The target is bacterial peptide deformylase.

Target sequence: MTVKKILMYPDPRLLKQSVKIKNIDTEVKTIAEDLVDTMYSAEGVGLAAPQIGINKRIFVMDCNDGQEKREYVIVINPEVISSSEELKTYKEGCLSIPEITEEVVRPEKVQVNYEDLSGKLKTEKLDGLWATCFQHELDHLNGKLFIDYLKPIKKTLIKNKIKKLNKKR

Starting binder: RSFSERSPEEQREARELLARFRRQLRRLSRGRSRRERRRIREFLRGMARRHMRFHGLPLPDEEMDRMLDD

Backbone model:
């Protein structure tokens, strides 16, 4: 239960595919707590295990916008079952790529499967920021970052910008 | 970056996002004590900040506070 260091692009651990969780044990529960604490400390709406150097298929998110309490969701072994034909463009940022935000096109709605901490299987239909965040965090588990959706020329410009920003740090 | 330094599109997006949180603040604060209203405001400010950051629209705390006020 501690705030962890968030890995910054281009750390190669961000580019690895995460391994499925077979047993939800004490280690997994500790990882979930660390992800939640780190997400809130960094003021994010989501955080995936690879971002704290853990190669497991788990992420957390809290995309609530109208309740007076934290309502984070712990997502284990997620998958998208189906996605809408309707697409939506959102400006996305990432805690591992600070100061960079780009428009990303994604399905507006998704139906997802995942497990919670008790091992219960969940099937949910998501839209809005919840859908965007789920897809964003799932990409992390597959070693994919939101900048991977950019055209090659724009991605190169963004990589150069990131390199300059990293030198200032 | 200050609000005035952002493009008109970014300004519109920030206003719309913060307007949603301002509406929730008013709804949740109705009938509450002054102390409870302060707690709710602080919590919603944190929530708004997290959403703004994800969308690349973070604002200085003072500007965000002003935009969350009635």
């Amino acid at each position: 239960m501690t705030v962890k260091k968030i890995l910054m692009y281009p750390d190669p651990r961000l580019l690895k595919q995460s391994v499925k969780i077979k047993n939800i044990d004490t280690e997994v529960k500790t990882i979930a707590e660390d992800l939640v604490d780190t997400m809130y400390s960094a003021e994010g709406v989501g955080l995936a295990a690879p971002q704290i150097g853990i190669n497991k298929r788990i992420f957390v998110m809290d995309c609530n916008d109208g309740q007076e309490k934290r309502e984070y969701v712990i997502v284990i072994n997620p998958e998208v079952i189906s996605s809408s034909e309707e697409l939506k463009t959102y400006k996305e940022g990432c805690l591992s790529i600070p100061e960079i935000t780009e428009e990303v096109v994604r399905p507006e709605k998704v139906q997802v499967n995942y497990e919670d901490l008790s091992g219960k299987l969940k099937t949910e239909k998501l839209d809005g920021l919840w859908a965007t965040c789920f897809q964003h965090e799932l990409d992390h588990l597959n070693g994919k970052l939101f900048i991977d959706y950019l055209k090659p020329i724009k991605k190169t410009l963004i990589k150069n910008k990131i390199k300059k920003l990293n030198k200032k740090r | 970056r200050s609000f005035s330094e952002r493009s008109p599109e970014e300004q519109r997006e920030a206003r719309e996002l913060l307007a949603r949180f301002r509406r929730q603040l008013r709804r949740l604060s109705r009938g509450r004590s002054r102390r409870e209203r302060r707690r709710i405001r602080e919590f919603l400010r944190g929530m708004a900040r997290r959403h703004m950051r994800f969308h690349g629209l973070p604002l200085p705390d003072e500007e965000m506070d002003r935009m969350l006020d009635d």

None of these binders has been made or tested, so every structure and every effect on binding is a prediction.

The first design makes two replacements in the binder, Glu9Leu and Arg49Trp, and is predicted to perform far worse than the starting sequence. Glu9, in the first helix, has no steady contact with the target. Arg49, in the second, forms a salt bridge with the target's Glu43, which tryptophan cannot do. That loss may matter, but the variant has no reliable pose to inspect.

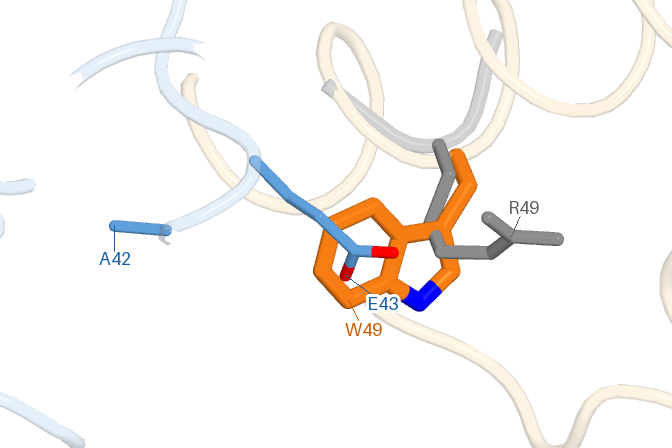
Arg49Trp, overlaid on the earlier pose near the target's Ala42 and Glu43, with the old side chain gray, the new one orange and target residues blue. The close-ups each come from a single predicted structure, whose polar contacts are dashed; the text goes by what most predictions agree on, which may be fewer bonds.

Gln24Arg with Asp69Ser is expected to leave a poorer binder than the starting design, which is still the current lead. Gln24, in the first helix, rests against the target's Gly66, while Asp69, in the third, makes no lasting contact. Arginine might seem suited to this acidic target loop, yet the modelled placement becomes uncertain, and the original contacts don't say why.

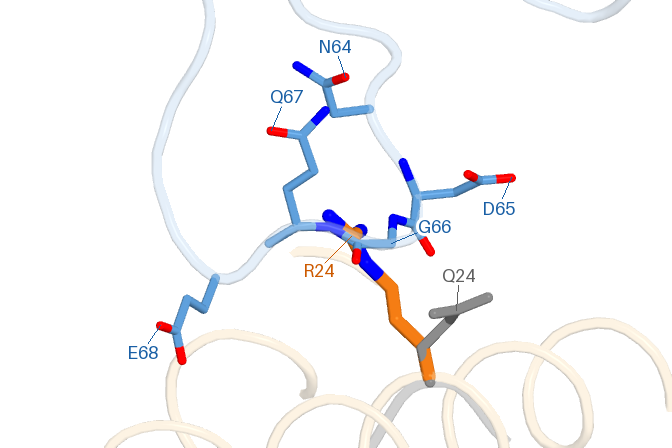
Gln24Arg, overlaid on the earlier pose beside target residues Asn64 to Glu68.

The Glu10Lys and Leu28Val variant is computed to perform far worse than the current lead. Both positions are in the first helix, where Glu10 grazes the target's Lys91 and Leu28 leans on its Gln67. Lysine could bring like charges together, and the shorter valine may fall short of its partner. With no dependable pose, both explanations are guesses.

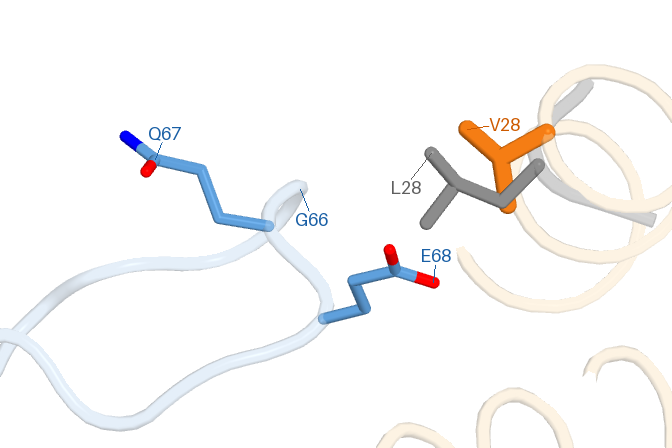
Leu28Val, overlaid on the earlier pose near the target's Gly66, Gln67 and Glu68.

Phe21Tyr with Phe54Leu also fares far worse in prediction. Phe21, in the first helix, lies against the target's Asp65. Phe54, in the second, nestles among the target's Val45, Glu92, Leu129 and Thr132, and its backbone hydrogen-bonds to that of Gly93. Leucine may fill this largely nonpolar pocket less well than a flat ring, though the variant's position is unresolved and the added hydroxyl at 21 could contribute.

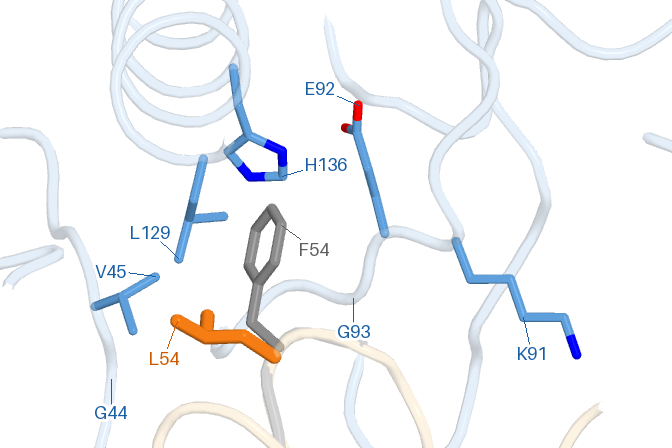
Phe54Leu, overlaid on the earlier pose among target residues including Val45, Glu92, Gly93 and Leu129.

Phe21Trp and Gly56Pro together are predicted to make a much poorer binder, and it finds no convincing fit. Tryptophan puts a bulkier ring where Phe21 meets the target's Asp65. Gly56 only brushes the target's Thr101, but it sits in the loop just after the second helix, where proline could restrict a turn that glycine allows.

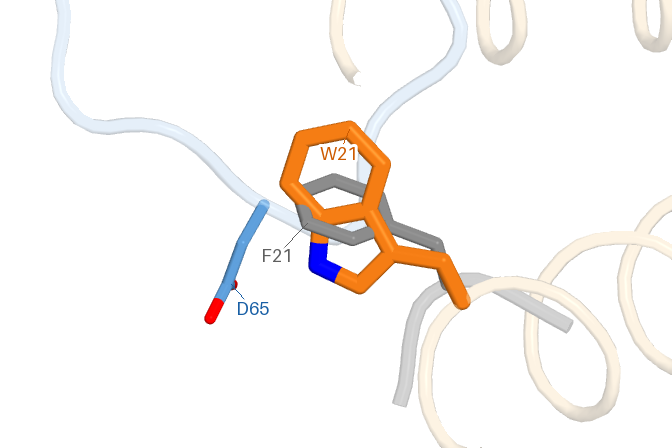
Phe21Trp, overlaid on the earlier pose next to the target's Asp65.

The Ser4Ala and Gln24Arg design performs far worse than the current lead in the calculations, again without a trustworthy pose. Ser4, in the opening loop, has no steady target contact. Arginine at 24 has now appeared in two setbacks, suggesting that its long, charged side chain is awkward beside the target's Gly66, although it has not been tried alone.

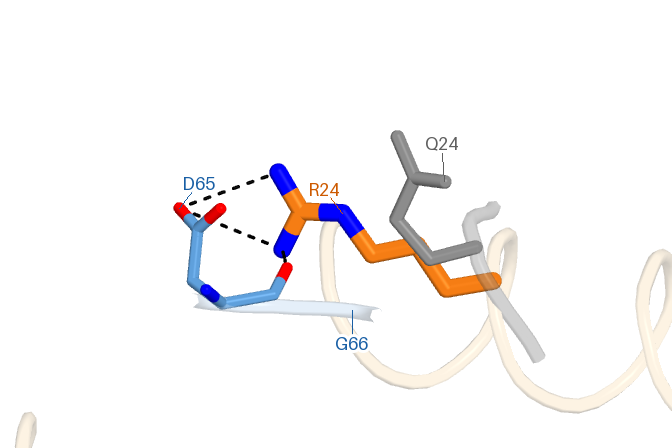
Gln24Arg beside the target's Asp65 and Gly66.

Arg32Glu with Phe54Trp is modelled as far worse, and its placement is unclear. Arg32, in the loop between the first two helices, forms a salt bridge with the target's Glu68, so glutamate would turn attraction into repulsion. Tryptophan, meanwhile, may be too large for the pocket that holds Phe54. Either could account for the result.

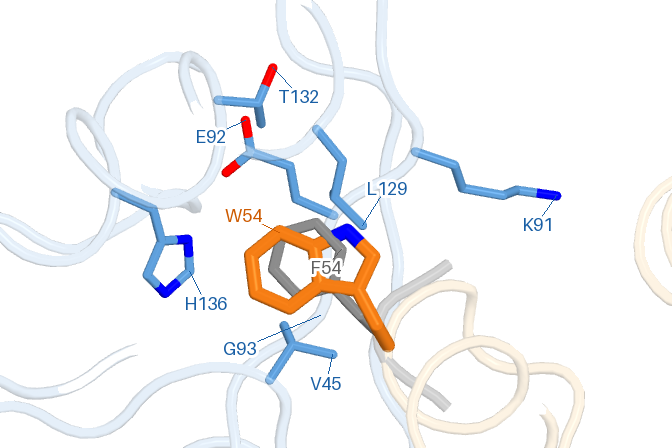
Phe54Trp among target residues including Val45, Glu92, Leu129 and His136.

Arg49Asn, on its own, is predicted to leave a far poorer binder. Asparagine is short and neutral, and cannot reproduce arginine's salt bridge to the target's Glu43. No credible pose emerges. Since tryptophan also removed the charge here, the starting design probably depends on arginine's charge or reach at this position.

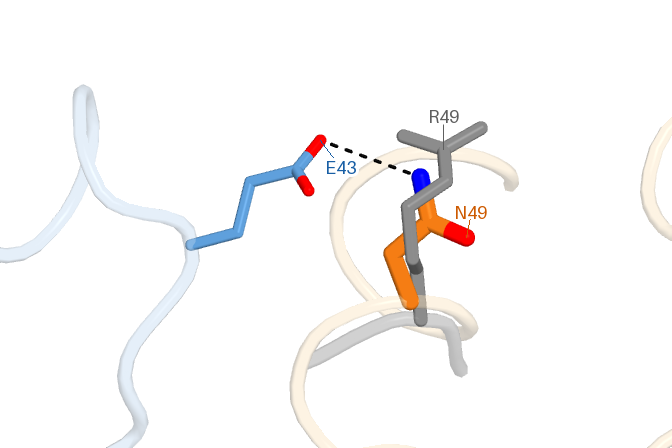
Arg49Asn near the target's Glu43.

The Gln24His and His55Phe variant is predicted to perform far better, and it becomes the current lead. His24 keeps the contact with the target's Gly66 and now also touches and hydrogen-bonds to Asp65, while the binder's Phe21 loses its contact with that aspartate. At the end of the second helix, Phe55 gives up histidine's hydrogen bond to the backbone of the target's Lys91, but stays against Tyr90 and reaches Leu129. A compact polar ring plausibly suits the acidic loop, and a nonpolar ring the tyrosine and leucine. Their shares of the gain cannot be separated.

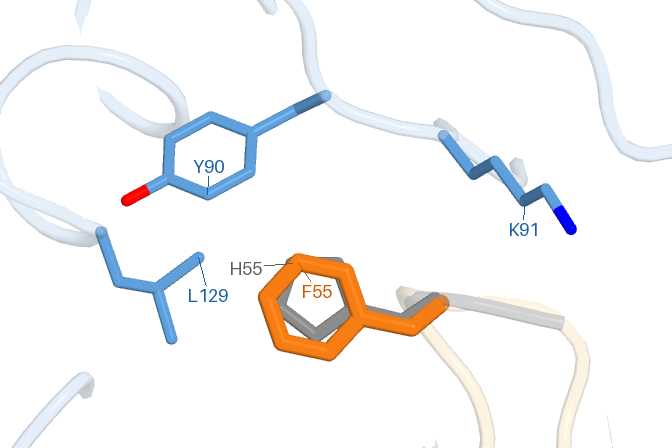
His55Phe with the target's Tyr90, Lys91 and Leu129.

Adding His51Gln and Arg53Asn, both in the second helix, gives a better computed result, and this design takes over as the current lead. Like histidine, Gln51 hydrogen-bonds to the backbone of the target's Asn64 and touches Leu129. Asn53 trades a salt bridge with the target's Glu43 for a hydrogen bond to its backbone. Elsewhere, the binder's Phe43 and Met47 pick up the target's Gln67, and the binder's Leu44 meets Gly66. The pair may let the helix sit more snugly against that loop.

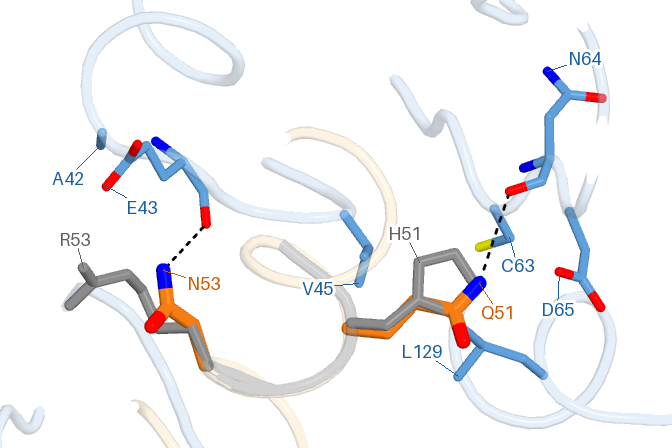
His51Gln and Arg53Asn with target residues including Glu43, Asn64, Asp65 and Leu129.

Phe43Ile is expected to make a better binder still, and it too is carried forward. In the second helix, Phe43 spreads across the target's Gln67, Glu68, Lys69 and Arg70, whereas isoleucine touches only Glu68 and Lys69. However, the binder's Arg39 gains a hydrogen bond to the backbone of Glu68, and its Phe21 and Leu28 regain contact with Asp65 and Gln67, respectively. Its Arg50 loses a backbone hydrogen bond with the target's Asp62. A somewhat smaller nonpolar side chain seems to let its neighbors settle closer.

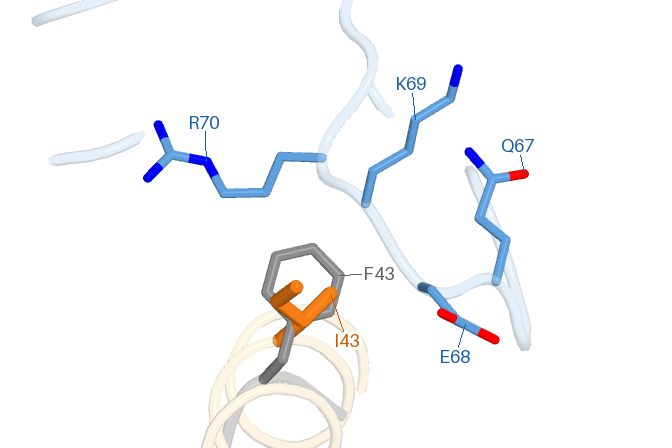
Phe43Ile against the target's Gln67, Glu68, Lys69 and Arg70.

The Gln51Leu and Phe55Arg variant performs far worse than the current lead in prediction. Leu51 touches the target's Val45 and Leu129 but cannot make the side-chain hydrogen bond to Asn64. Arg55 stays against the target's Tyr90 and loses Leu129. The binder shifts, its Arg39 lets go of the target's Glu68, and its Met47 leaves Gln67. Removing a polar anchor while placing a charge by a nonpolar patch probably unsettles the whole helix.

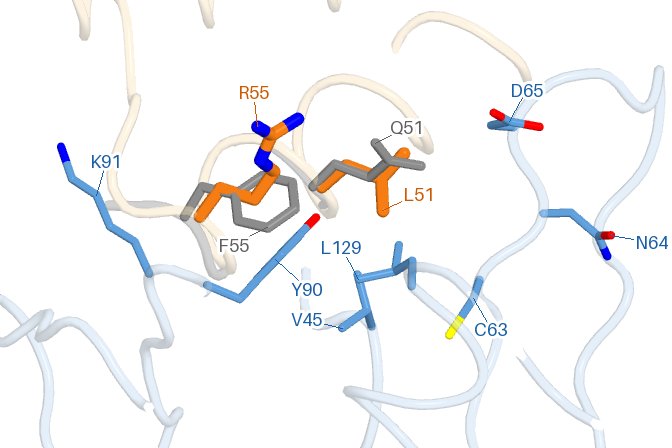
Gln51Leu and Phe55Arg with target residues including Val45, Asn64, Tyr90 and Leu129.

Phe21His with Ile43Gly is modelled as worse than the current lead. His21 hydrogen-bonds to the target's Asp65, as does the binder's Gln51. But Gly43 hardly reaches the target's Glu68 and no longer meets Lys69, and the binder's Arg39 loses its hydrogen bond to the Glu68 backbone. Glycine leaves a gap and tends to loosen helices, which may outweigh the new bonds.

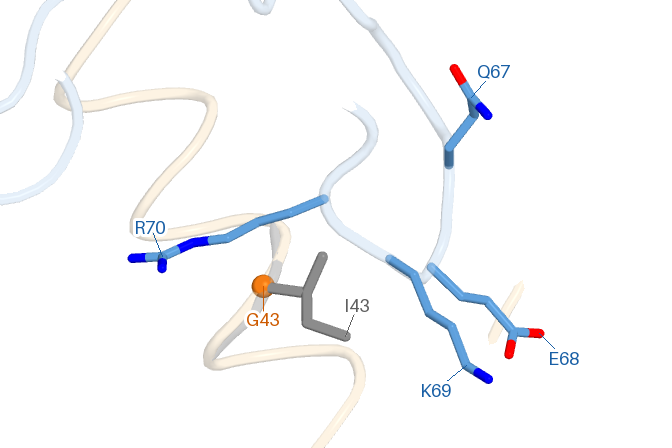
Ile43Gly beside target residues Gln67 to Arg70.

Phe21His with Met67Phe is predicted to leave binding about unchanged, so the current lead stays. This time His21 only skims the target's Asp65, and position 67, in the binder's third helix, has no steady contact either way. The binder's His24 loses its hold on Asp65, and its Leu44 leaves the target's Gly66. Histidine appears tolerable at 21, which points toward glycine as the problem in the previous design.

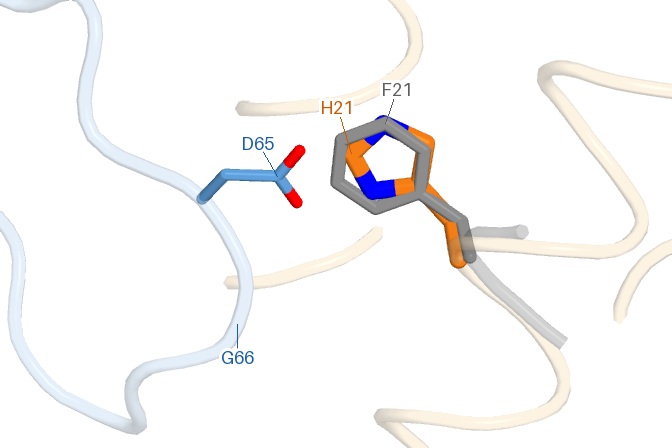
Phe21His near the target's Asp65 and Gly66.

The Ile43Gly and Leu44Val design is computed to perform worse. These neighbors in the second helix both lose steady contact, 43 with the target's Glu68 and Lys69, and 44 with Gly66. The binder's Leu28 also comes away from the loop. Its His24 switches from the side chain of the target's Asp65 to the backbone and reaches Gln67, and its Met47 finds Gly66, apparently without compensating. Position 43 seems to need some bulk.

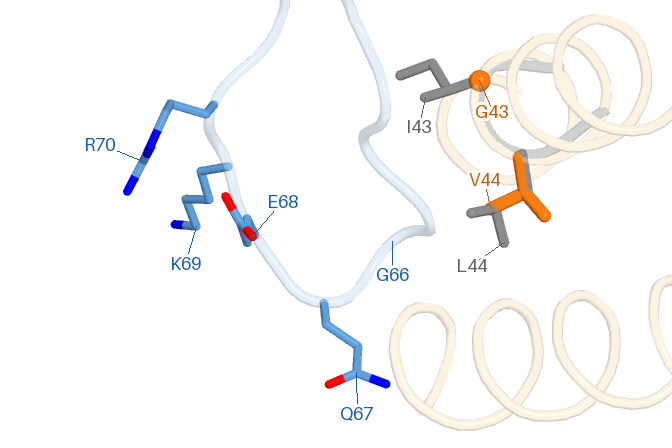
Ile43Gly and Leu44Val beside target residues Gly66 to Arg70.

Met47Ala with Met67Phe comes out on par with the current lead in prediction and is not kept. Met47, in the second helix, lies along the target's Asn64, Asp65 and Gln67, while alanine just grazes Asn64. The binder's Phe67 again makes no stable contact, and its His24 loses the hydrogen bond to Asp65. The contacts don't explain why these losses cost so little.

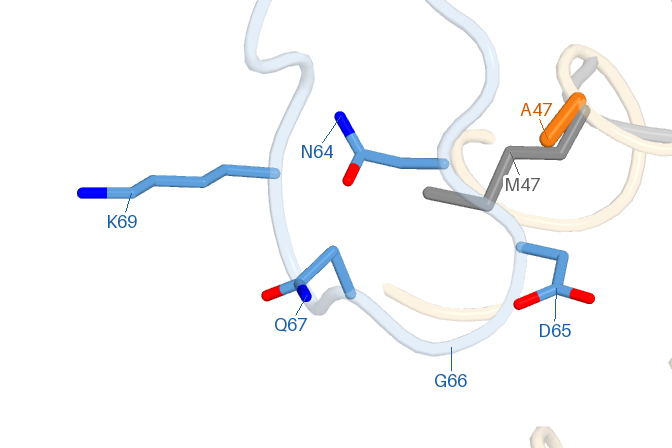
Met47Ala near target residues including Asn64, Asp65 and Gln67.

Arg39Gln with Arg50Tyr is expected to leave a far poorer binder, with no settled pose. Both arginines belong to the second helix. Arg39 holds the target's Glu68 by a salt bridge and a backbone hydrogen bond. Arg50 lies against the target's Tyr40, Glu43 and Gly44 and pairs with Asp62, though it also sits near the like-charged Arg70. Losing both attractions likely costs more than relieving that repulsion gains.

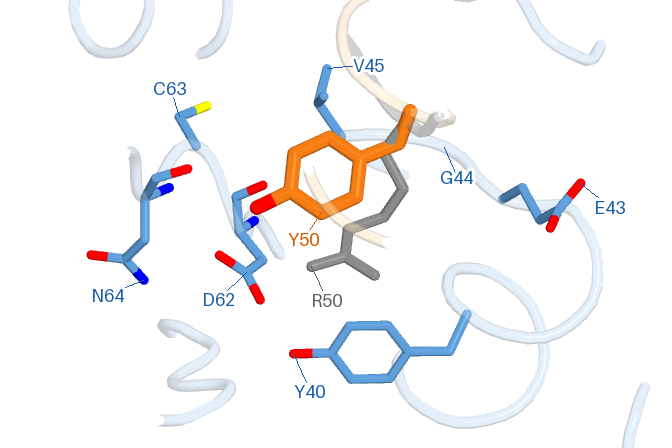
Arg50Tyr, overlaid on the earlier pose among target residues including Tyr40, Glu43, Gly44 and Asp62.

The Arg32Asn and Asn53Tyr variant is predicted to perform far worse than the current lead. Asn32 loses the salt bridge to the target's Glu68, and the binder's Arg39 loses its own. Tyr53 scarcely meets the target's Glu43, giving up asparagine's backbone hydrogen bond. The binder's Arg49 regains a salt bridge to Glu43, and its His24 and Gln51 find new backbone partners, but these seem not to make up for the weaker grip on Glu68.

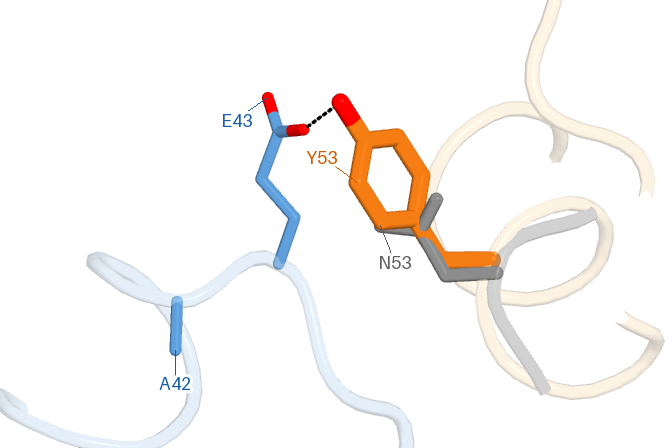
Asn53Tyr near the target's Ala42 and Glu43.

The best design overall carries Gln24His, Phe43Ile, His51Gln, Arg53Asn and His55Phe. It is predicted to bind far better than the starting design, with a confidently modelled interface.

Final binder: RSFSERSPEEQREARELLARFRRHLRRLSRGRSRRERRRIREILRGMARRQMNFFGLPLPDEEMDRMLDD

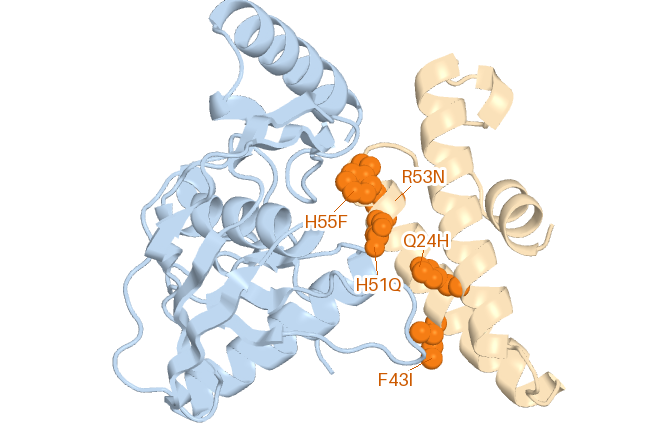
The whole final complex, with the target pale blue, the binder pale orange and the side chains that differ from the start as orange spheres.

For this target, the predictions favor a binder that combines a nonpolar anchor with a polar grip on the acidic loop from Asp62 to Glu68. The anchor is phenylalanine at binder positions 54 and 55, the first in the pocket around the target's Val45, Leu129 and His136, and the second against Tyr90 and Leu129. The grip comes from histidine at 24 facing the target's Asp65, glutamine at 51 bonding to the Asn64 backbone, and arginines at 32 and 39 for Glu68 and at 50 for Asp62. Beside the target's Glu43, the models prefer arginine at 49 and asparagine at 53. A medium-sized nonpolar side chain suits position 43, while 47 and 67 appear forgiving.

The predictions argue against removing those arginines, resizing Phe54, enlarging Phe21, or placing glycine at 43, leucine at 51, tyrosine at 53, or arginine at 24 or 55. Most of that evidence comes from paired replacements, and only the benefit of Phe43Ile and the cost of Arg49Asn are seen in isolation.